Engineer: This site on a type II toxin-antitoxin system RelE/ParE family toxin from Acetobacterium wieringae mixes greasy side chains with arginines, lysines and glutamates. How can a minibinder cover the hydrophobic surface while accommodating the charges around it?

The target sequence is MYKIEFYCDQNGKEPVLQYLEELACKNDKDSRIKLNKIRDYMKILKEHGTRAGEPYVKHIEGEIWELRPLRDRILFVGWDGNRFIWSYVKI

The 87-residue starting binder is QNYFRFLIRSGKGEKQFERLEREIAKAKSFDEVLDVVERFARELGLSPGKAVAYFIMLLVQAPDADRPETQARAAWRAFQEVAREQQ

Here is the predicted structure of the unmutated complex.
């Protein structure tokens, strides 16, 4: 089982946390569906890593991978085979 | 400043945690678990949106994330994080 960590920038901001907070604060039907899917895909990443393959994850470049819950794209970096760092949300 | 900190200082946190765990155990989907977390945060004087966000991040990092006990602990920790930010 892989460890998931979240990127925190030099100002203390965490892009994934900010995105999750935006979804939770909107509290509409689409935002709630995204929260549930993000949780589901994170579980898949924890259990299988990048071997989960499409449609869950996609290799982008070098050590950069992308988690694809629905239309959201969350970039992450494979570090040492045991840990993923989530750093950016692309819509 | 918020009811959650009052609860902890008064020694009544365990009773509220047990209620949280029971309500989470009744949930039939993750969406219903999110509803419980929102309601509890609101009752405790905490931002529901922040509580849900911290809850998901903490739960993703926890082993056995499907167990009600694990979900309750993640939610309780999320309340602690939000309460600290709100002071």
């Amino acid at each position: 089982m892989y460890k998931i960590e979240f990127y925190c920038d030099q100002n203390g901001k965490e892009p994934v946390l900010q995105y999750l907070e935006e979804l939770a604060c909107k509290n509409d039907k689409d935002s709630r569906i995204k929260l549930n899917k993000i949780r589901d895909y994170m579980k898949i990443l924890k259990e299988h890593g990048t071997r989960a393959g499409e449609p869950y994850v996609k290799h982008i470049e070098g050590e950069i991978w992308e988690l694809r819950p629905l239309r959201d794209r969350i970039l992450f970096v494979g570090w040492d085979g045991n840990r993923f760092i989530w750093s950016y949300v692309k819509i | 400043q918020n009811y959650f900190r009052f609860l902890i200082r008064s020694g009544k946190g365990e009773k509220q945690f047990e209620r949280l765990e029971r309500e989470i155990a009744k949930a039939k989907s993750f969406d219903e678990v999110l509803d419980v977390v929102e309601r509890f945060a609101r009752e405790l004087g905490l931002s529901p949106g922040k509580a849900v966000a911290y809850f998901i991040m903490l739960l993703v990092q926890a082993p056995d994330a499907d167990r009600p006990e694990t979900q309750a602990r993640a939610a309780w920790r999320a309340f602690q994080e939000v309460a600290r930010e709100q002071q």

Analyst: It begins with helix 4 against the hydrophobic surface, while acids on helix 3 and a loop meet the basic residues. All structures and changes in binding here are computed predictions, not measurements.

Engineer: The first step is E38->D with D66->Q in the binder. E38 forms a salt bridge with the target's R32, and D66 with its R39 and K43.

Analyst: Predicted binding is much weaker, and no reliable bound structure emerges. Shortening one acid and neutralizing the other may disrupt charge pairing, though their effects cannot be separated.

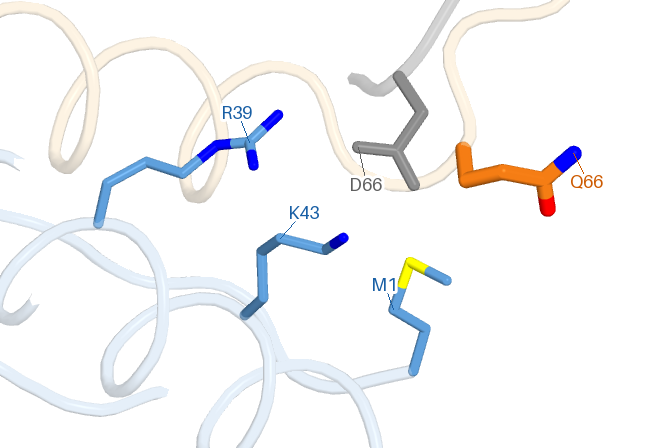
D66->Q near target R39 and K43, overlaid on the earlier pose, with the old side chain gray, the new one orange and target residues blue. The close-ups each come from a single predicted structure, whose polar contacts are dashed; the text follows the consensus of the predictions, so the two can differ.

Engineer: What about G49->L with Y54->H? On helix 4, G49 grazes the target's E21, A24 and C25, and Y54 rests against its L17.

Analyst: The pair brings a large predicted loss and leaves the binder's placement uncertain. Leucine may crowd the space glycine occupies, or histidine may suit its surroundings poorly.

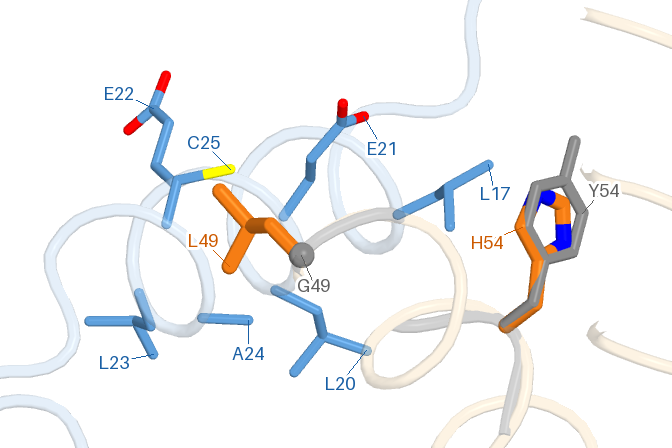
G49->L and Y54->H overlaid on the earlier pose, near target L17, E21, A24 and C25.

Engineer: And Y54->F alone, at that same contact with the target's L17?

Analyst: It is predicted to bind far more weakly, with no dependable pose. Only a hydroxyl is removed, and the contact with L17 does not explain why that matters.

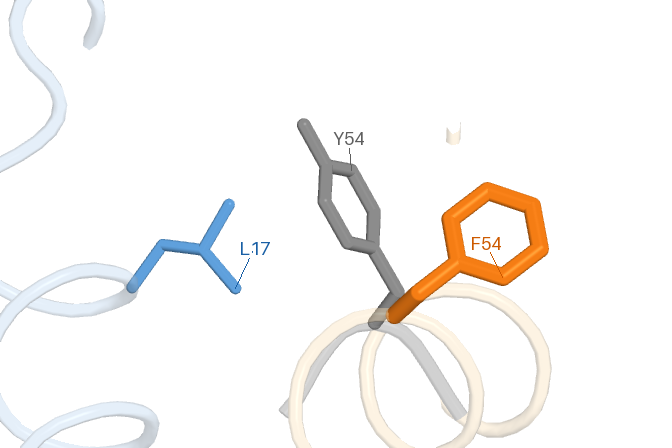
Y54->F beside target L17.

Engineer: Next is D31->H with A53->S. On helix 3, D31 forms a salt bridge with the target's R32 and hydrogen bonds with R32 and N36. On helix 4, A53 sits against the target's L20 and E21.

Analyst: This comes out far behind in the prediction, without a settled interface. Histidine removes the negative charge beside R32, while serine brings a hydroxyl toward a leucine. Either could be costly.

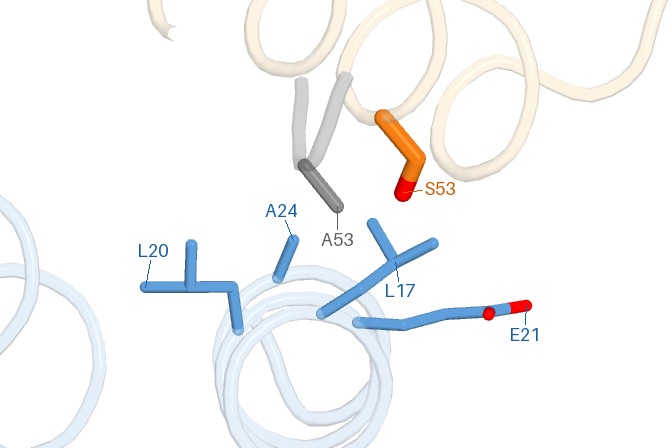
A53->S overlaid on the earlier pose, near target L20 and E21.

Engineer: Suppose we take A53->Y with V60->W. A53 meets the target's L20 and E21; V60 touches its I4 and M42, with a backbone hydrogen bond to K46.

Analyst: That is predicted to be severely damaging, and the binding geometry is unresolved. Large rings on the contact face may hold helix 4 away from the target.

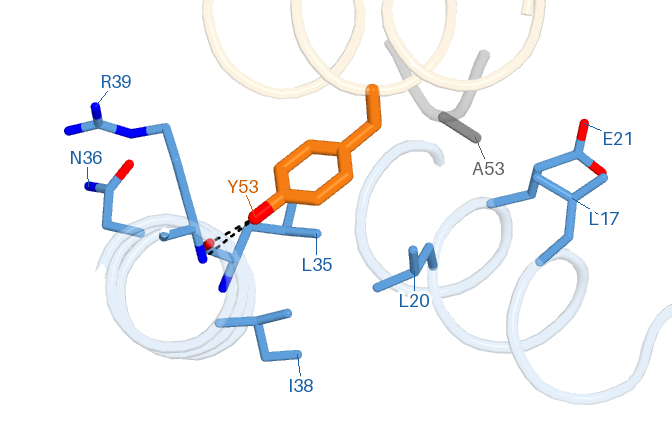
A53->Y with target L17, L20, E21 and L35.

Engineer: How does Y54->F fare with Q61->M? Y54 contacts the target's L17, while Q61 touches its F6 and hydrogen bonds to the backbone of I4.

Analyst: Predicted binding is far weaker, with no trustworthy arrangement. Methionine cannot make glutamine's hydrogen bond, but Y54->F alone already gives a large loss, so this says little about position 61.

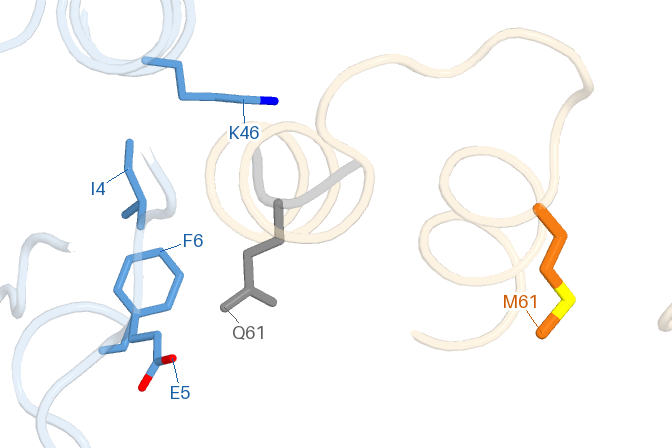
Q61->M overlaid on the earlier pose, near target I4 and F6.

Engineer: On helix 3, consider F30->I with L34->E. F30 lies against the target's R39, and L34 against its R32 and L35.

Analyst: The result is a large predicted loss, and the complex is poorly defined. Losing the ring beside arginine, or placing an acid against leucine, could be responsible.

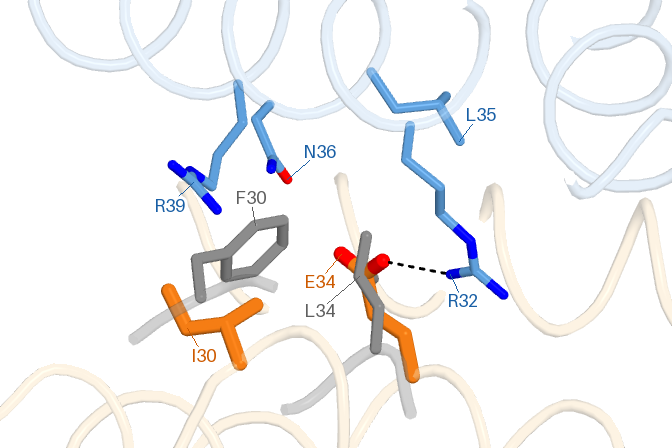
F30->I and L34->E with target R32, L35, N36 and R39.

Engineer: What does A53->V do by itself, where alanine meets the target's L20 and E21?

Analyst: It is predicted to bind more weakly, and its pose is uncertain. Together with the serine and tyrosine variants, this suggests little room beyond a methyl group, although only valine appears alone.

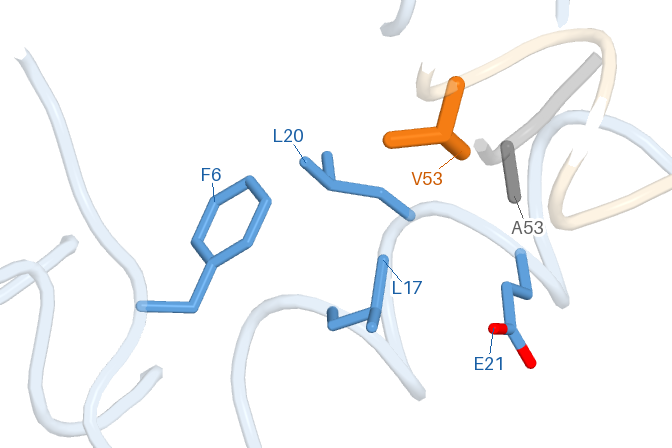
A53->V with target L17, L20 and E21.

Engineer: Now E38->L with A62->V. E38 pairs with the target's R32, and A62, in the loop after helix 4, hydrogen bonds through its backbone to the target's K46.

Analyst: They come out well behind in the prediction, with no clear docking. Leucine cannot form the salt bridge, and branched valine may strain the loop; the blame cannot be divided.

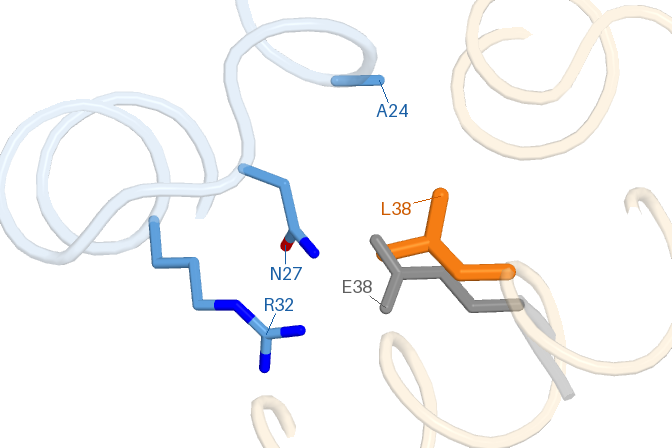
E38->L near target A24, N27 and R32.

Engineer: What about just D31->G, at the aspartate that engages the target's R32 and N36?

Analyst: Predicted binding is much weaker, and the binder finds no convincing position. The carboxylate probably anchors this region, though glycine may also loosen helix 3.

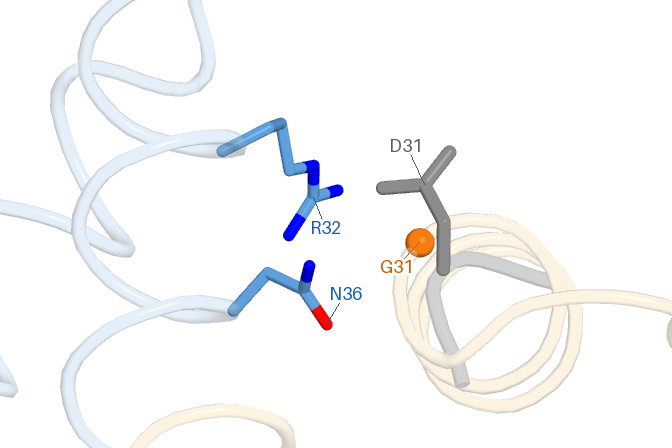
D31->G with target R32 and N36.

Engineer: Then comes L34->G with K50->E. L34 touches the target's R32 and L35, and K50 lies along its E21.

Analyst: This is predicted to be highly damaging, leaving the interface in doubt. Glycine removes packing surface, and glutamate puts a like charge near E21; both are plausible costs.

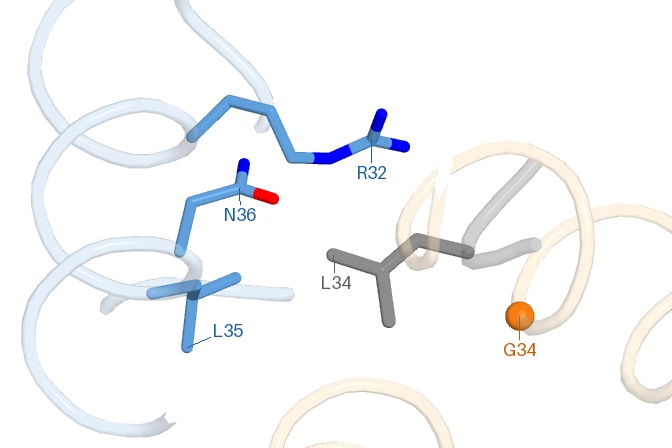
L34->G overlaid on the earlier pose, near target R32, L35 and N36.

Engineer: Take A65->I, in the loop. The alanine only brushes the target's R39.

Analyst: That gives a predicted gain and becomes the best design so far. I65 rests against the target's K43, while binder V60 shifts its contact from the target's I4 to F6. Lysine has a hydrocarbon stem beneath its charge, which the larger side chain probably covers better.

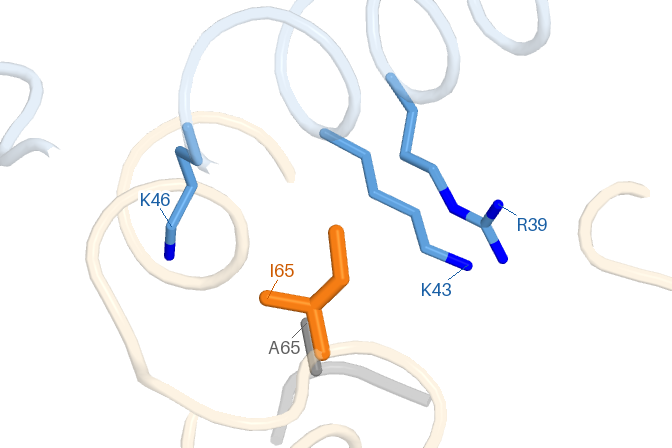
A65->I with target R39, K43 and K46.

Engineer: Keeping I65, we add D31->Y and Q71->K. D31 still bonds with the target's R32 and N36, and Q71 on helix 5 skims its R39.

Analyst: The variant is predicted to bind much more weakly, with no reliable pose. Losing aspartate fits the glycine result, although lysine near R39 could add repulsion.

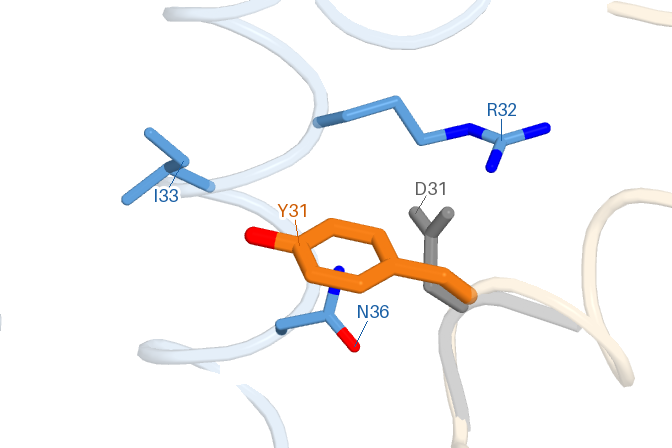
D31->Y overlaid on the earlier pose, near target R32 and N36.

Engineer: And E38->K with A53->S? These replace the salt bridge partner of the target's R32 and the methyl against its L20 and E21.

Analyst: There is a large predicted loss, and the binding mode is unclear. Charge reversal may contribute, but A53->S also appears in an earlier losing pair, so lysine cannot be singled out.

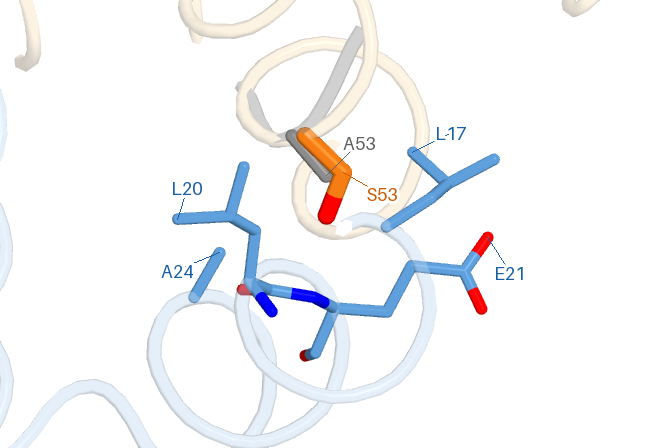
A53->S superposed on the earlier pose, with target L17, L20, E21 and A24.

Engineer: Consider V52->A with Q61->D. V52 contacts the target's A24, and Q61 its F6.

Analyst: Predicted binding is far weaker, without a well-defined complex. Alanine offers less packing surface, and aspartate may be costly to bury beside an aromatic ring.

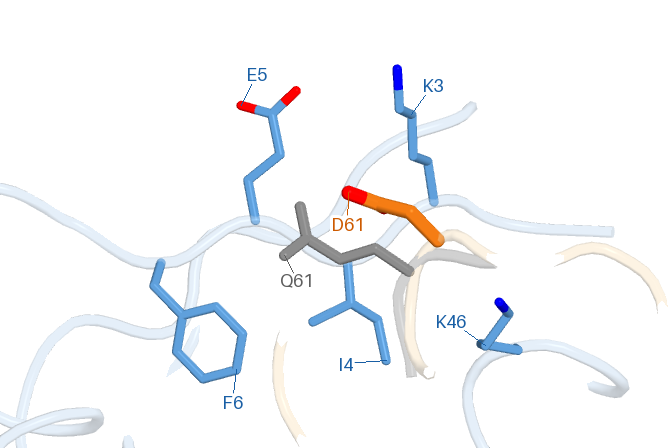
Q61->D near target I4, F6 and K46.

Engineer: What about V60->A with A62->E? V60 now touches the target's F6 and M42, and both binder residues hydrogen bond through their backbones to its K46.

Analyst: The pair comes out ahead in the prediction and joins I65 in the best design so far. A60 touches the target's I4 and M42 and gains a backbone-to-backbone hydrogen bond with I4. Both bonds to K46 persist. Binder D31, I65 and D66 gain packing against the target's R32, K46 and K43 respectively, while Q61 leaves F6.

Alanine may let the main chains approach more closely. E62 could suit the basic neighborhood, though it shows no salt bridge, and neither substitution can claim the gain alone.

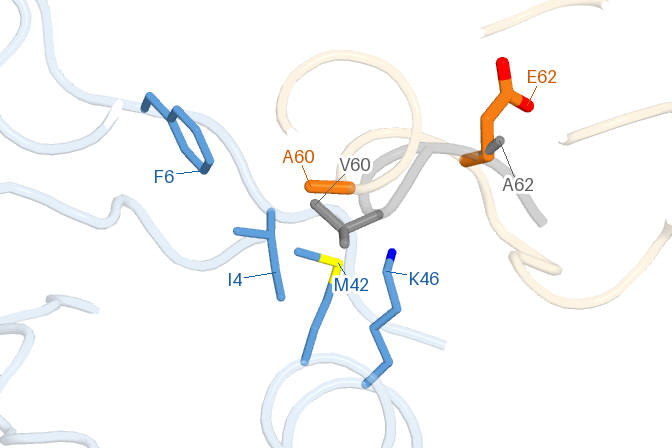
V60->A and A62->E with target I4, F6, M42 and K46.

Engineer: From there, take Y54->R with I56->F. Y54 contacts the target's L17, and I56 its L20 and L35.

Analyst: This is predicted to be advantageous, so both enter the best design so far. R54 keeps the L17 contact, and F56 reaches the target's R39 as well as L20 and L35. Binder D31, K50 and A60 gain packing against the target's N36, E21 and F6 respectively, while binder F30 loses its N36 contact and L34 its L35 contact.

The ring may fill the space between the leucines and arginine better. Tyrosine and arginine both have a polar tip that phenylalanine lacks, which might matter at 54, but the two substitutions' contributions are unresolved.

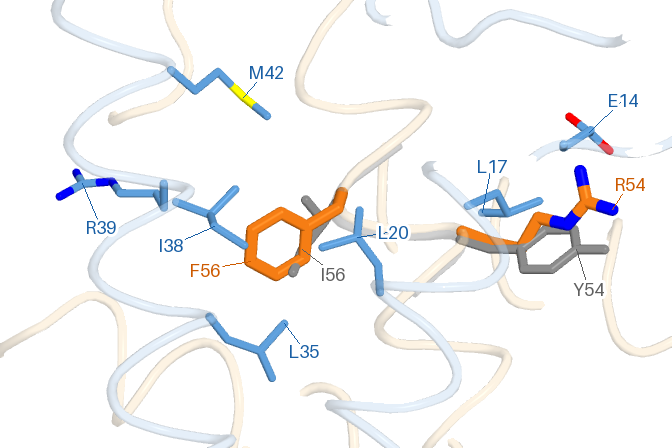
Y54->R and I56->F with target L17, L20, L35 and R39.

Engineer: Next, E38->S with M57->F. E38 now hydrogen bonds to the target's N27 besides pairing with R32, and M57 touches its F6 and L17.

Analyst: Predicted binding is weaker. S38 makes no lasting contact, F57 keeps only F6, and D31 loses packing against N36. Binder K50 gains a salt bridge with the target's E21, and L34 and F56 pick up its L35 and I38, apparently without compensating. Serine may be too short, or the rigid ring may fit less well than flexible methionine.

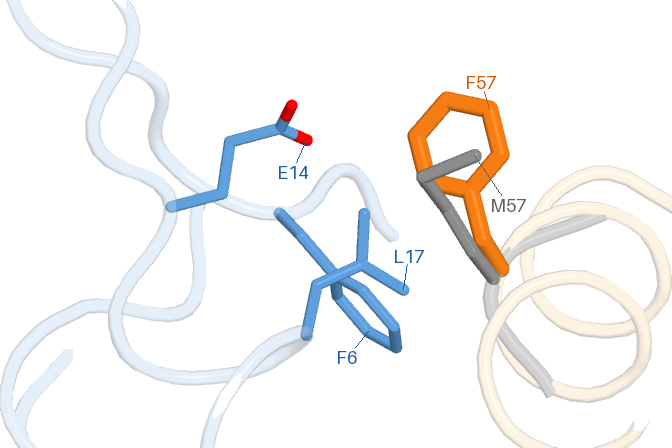
M57->F with target F6, E14 and L17.

Engineer: What about L34->H with E38->R? L34 rests against the target's R32, and E38 bonds with its N27 and R32.

Analyst: Predicted binding is essentially unchanged, so the pair is tolerated but not carried forward. H34 keeps the R32 contact and adds a hydrogen bond to it. R38 touches N27 and hydrogen bonds to the backbone of the target's A24, but brings a like charge close to R32. Binder D31 loses packing against R32 and its backbone bond to N36, and K50 loses contact with E21. The new bonds may offset these costs, so an acid at 38 is not indispensable in this combination.

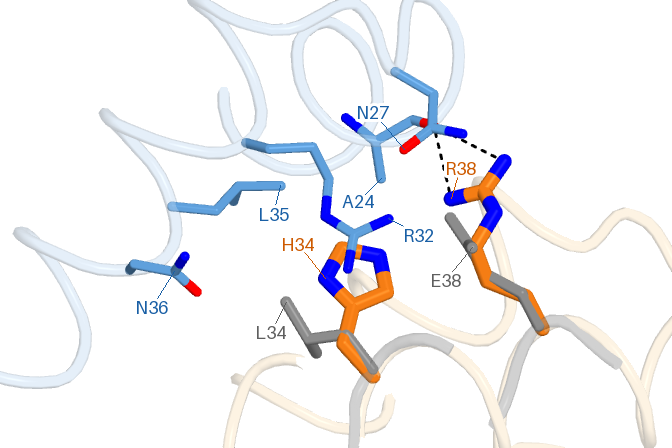
L34->H and E38->R with target A24, N27 and R32.

Engineer: Which design is best overall, and what does this target want?

Analyst: The best carries Y54->R, I56->F, V60->A, A62->E and A65->I. It is predicted to bind far more tightly than the starting design, with a confidently modelled interface.

Its sequence is QNYFRFLIRSGKGEKQFERLEREIAKAKSFDEVLDVVERFARELGLSPGKAVARFFMLLAQEPDIDRPETQARAAWRAFQEVAREQQ

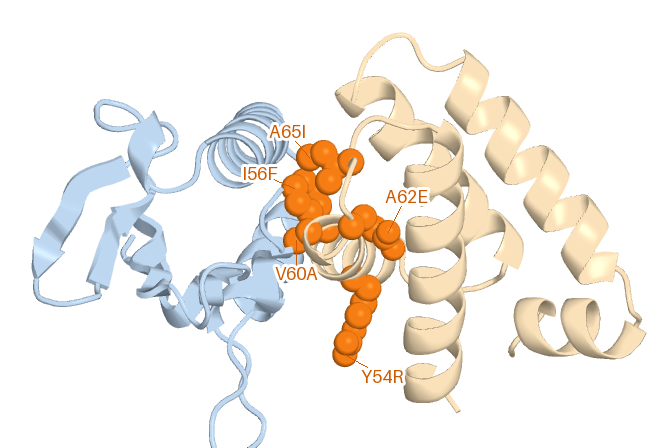
The final complex, with the target pale blue, the binder pale orange and side chains changed from the start as orange spheres.

Analyst: The predictions favor acids facing the target's basic residues: binder D31, D35 and E38 around R32, and D66 against R39 and K43. D31 has the clearest support, while position 38 can take arginine alongside H34.

On helix 4, they favor alanine at 53 against the target's L20 and E21, an aromatic ring at 56 between its L20, L35 and R39, methionine at 57 against F6 and L17, and alanine at 60 close to the I4 backbone. R54 covers the target's L17, and in the loop E62 bonds through its backbone to K46 while hydrophobic I65 covers M42, K43 and K46. The evidence for 56, 57, 60, R54 and E62 comes only from paired substitutions.

The predictions argue against removing the acid at 31, enlarging 53 or placing phenylalanine at 54, and less certainly against bulk at 60.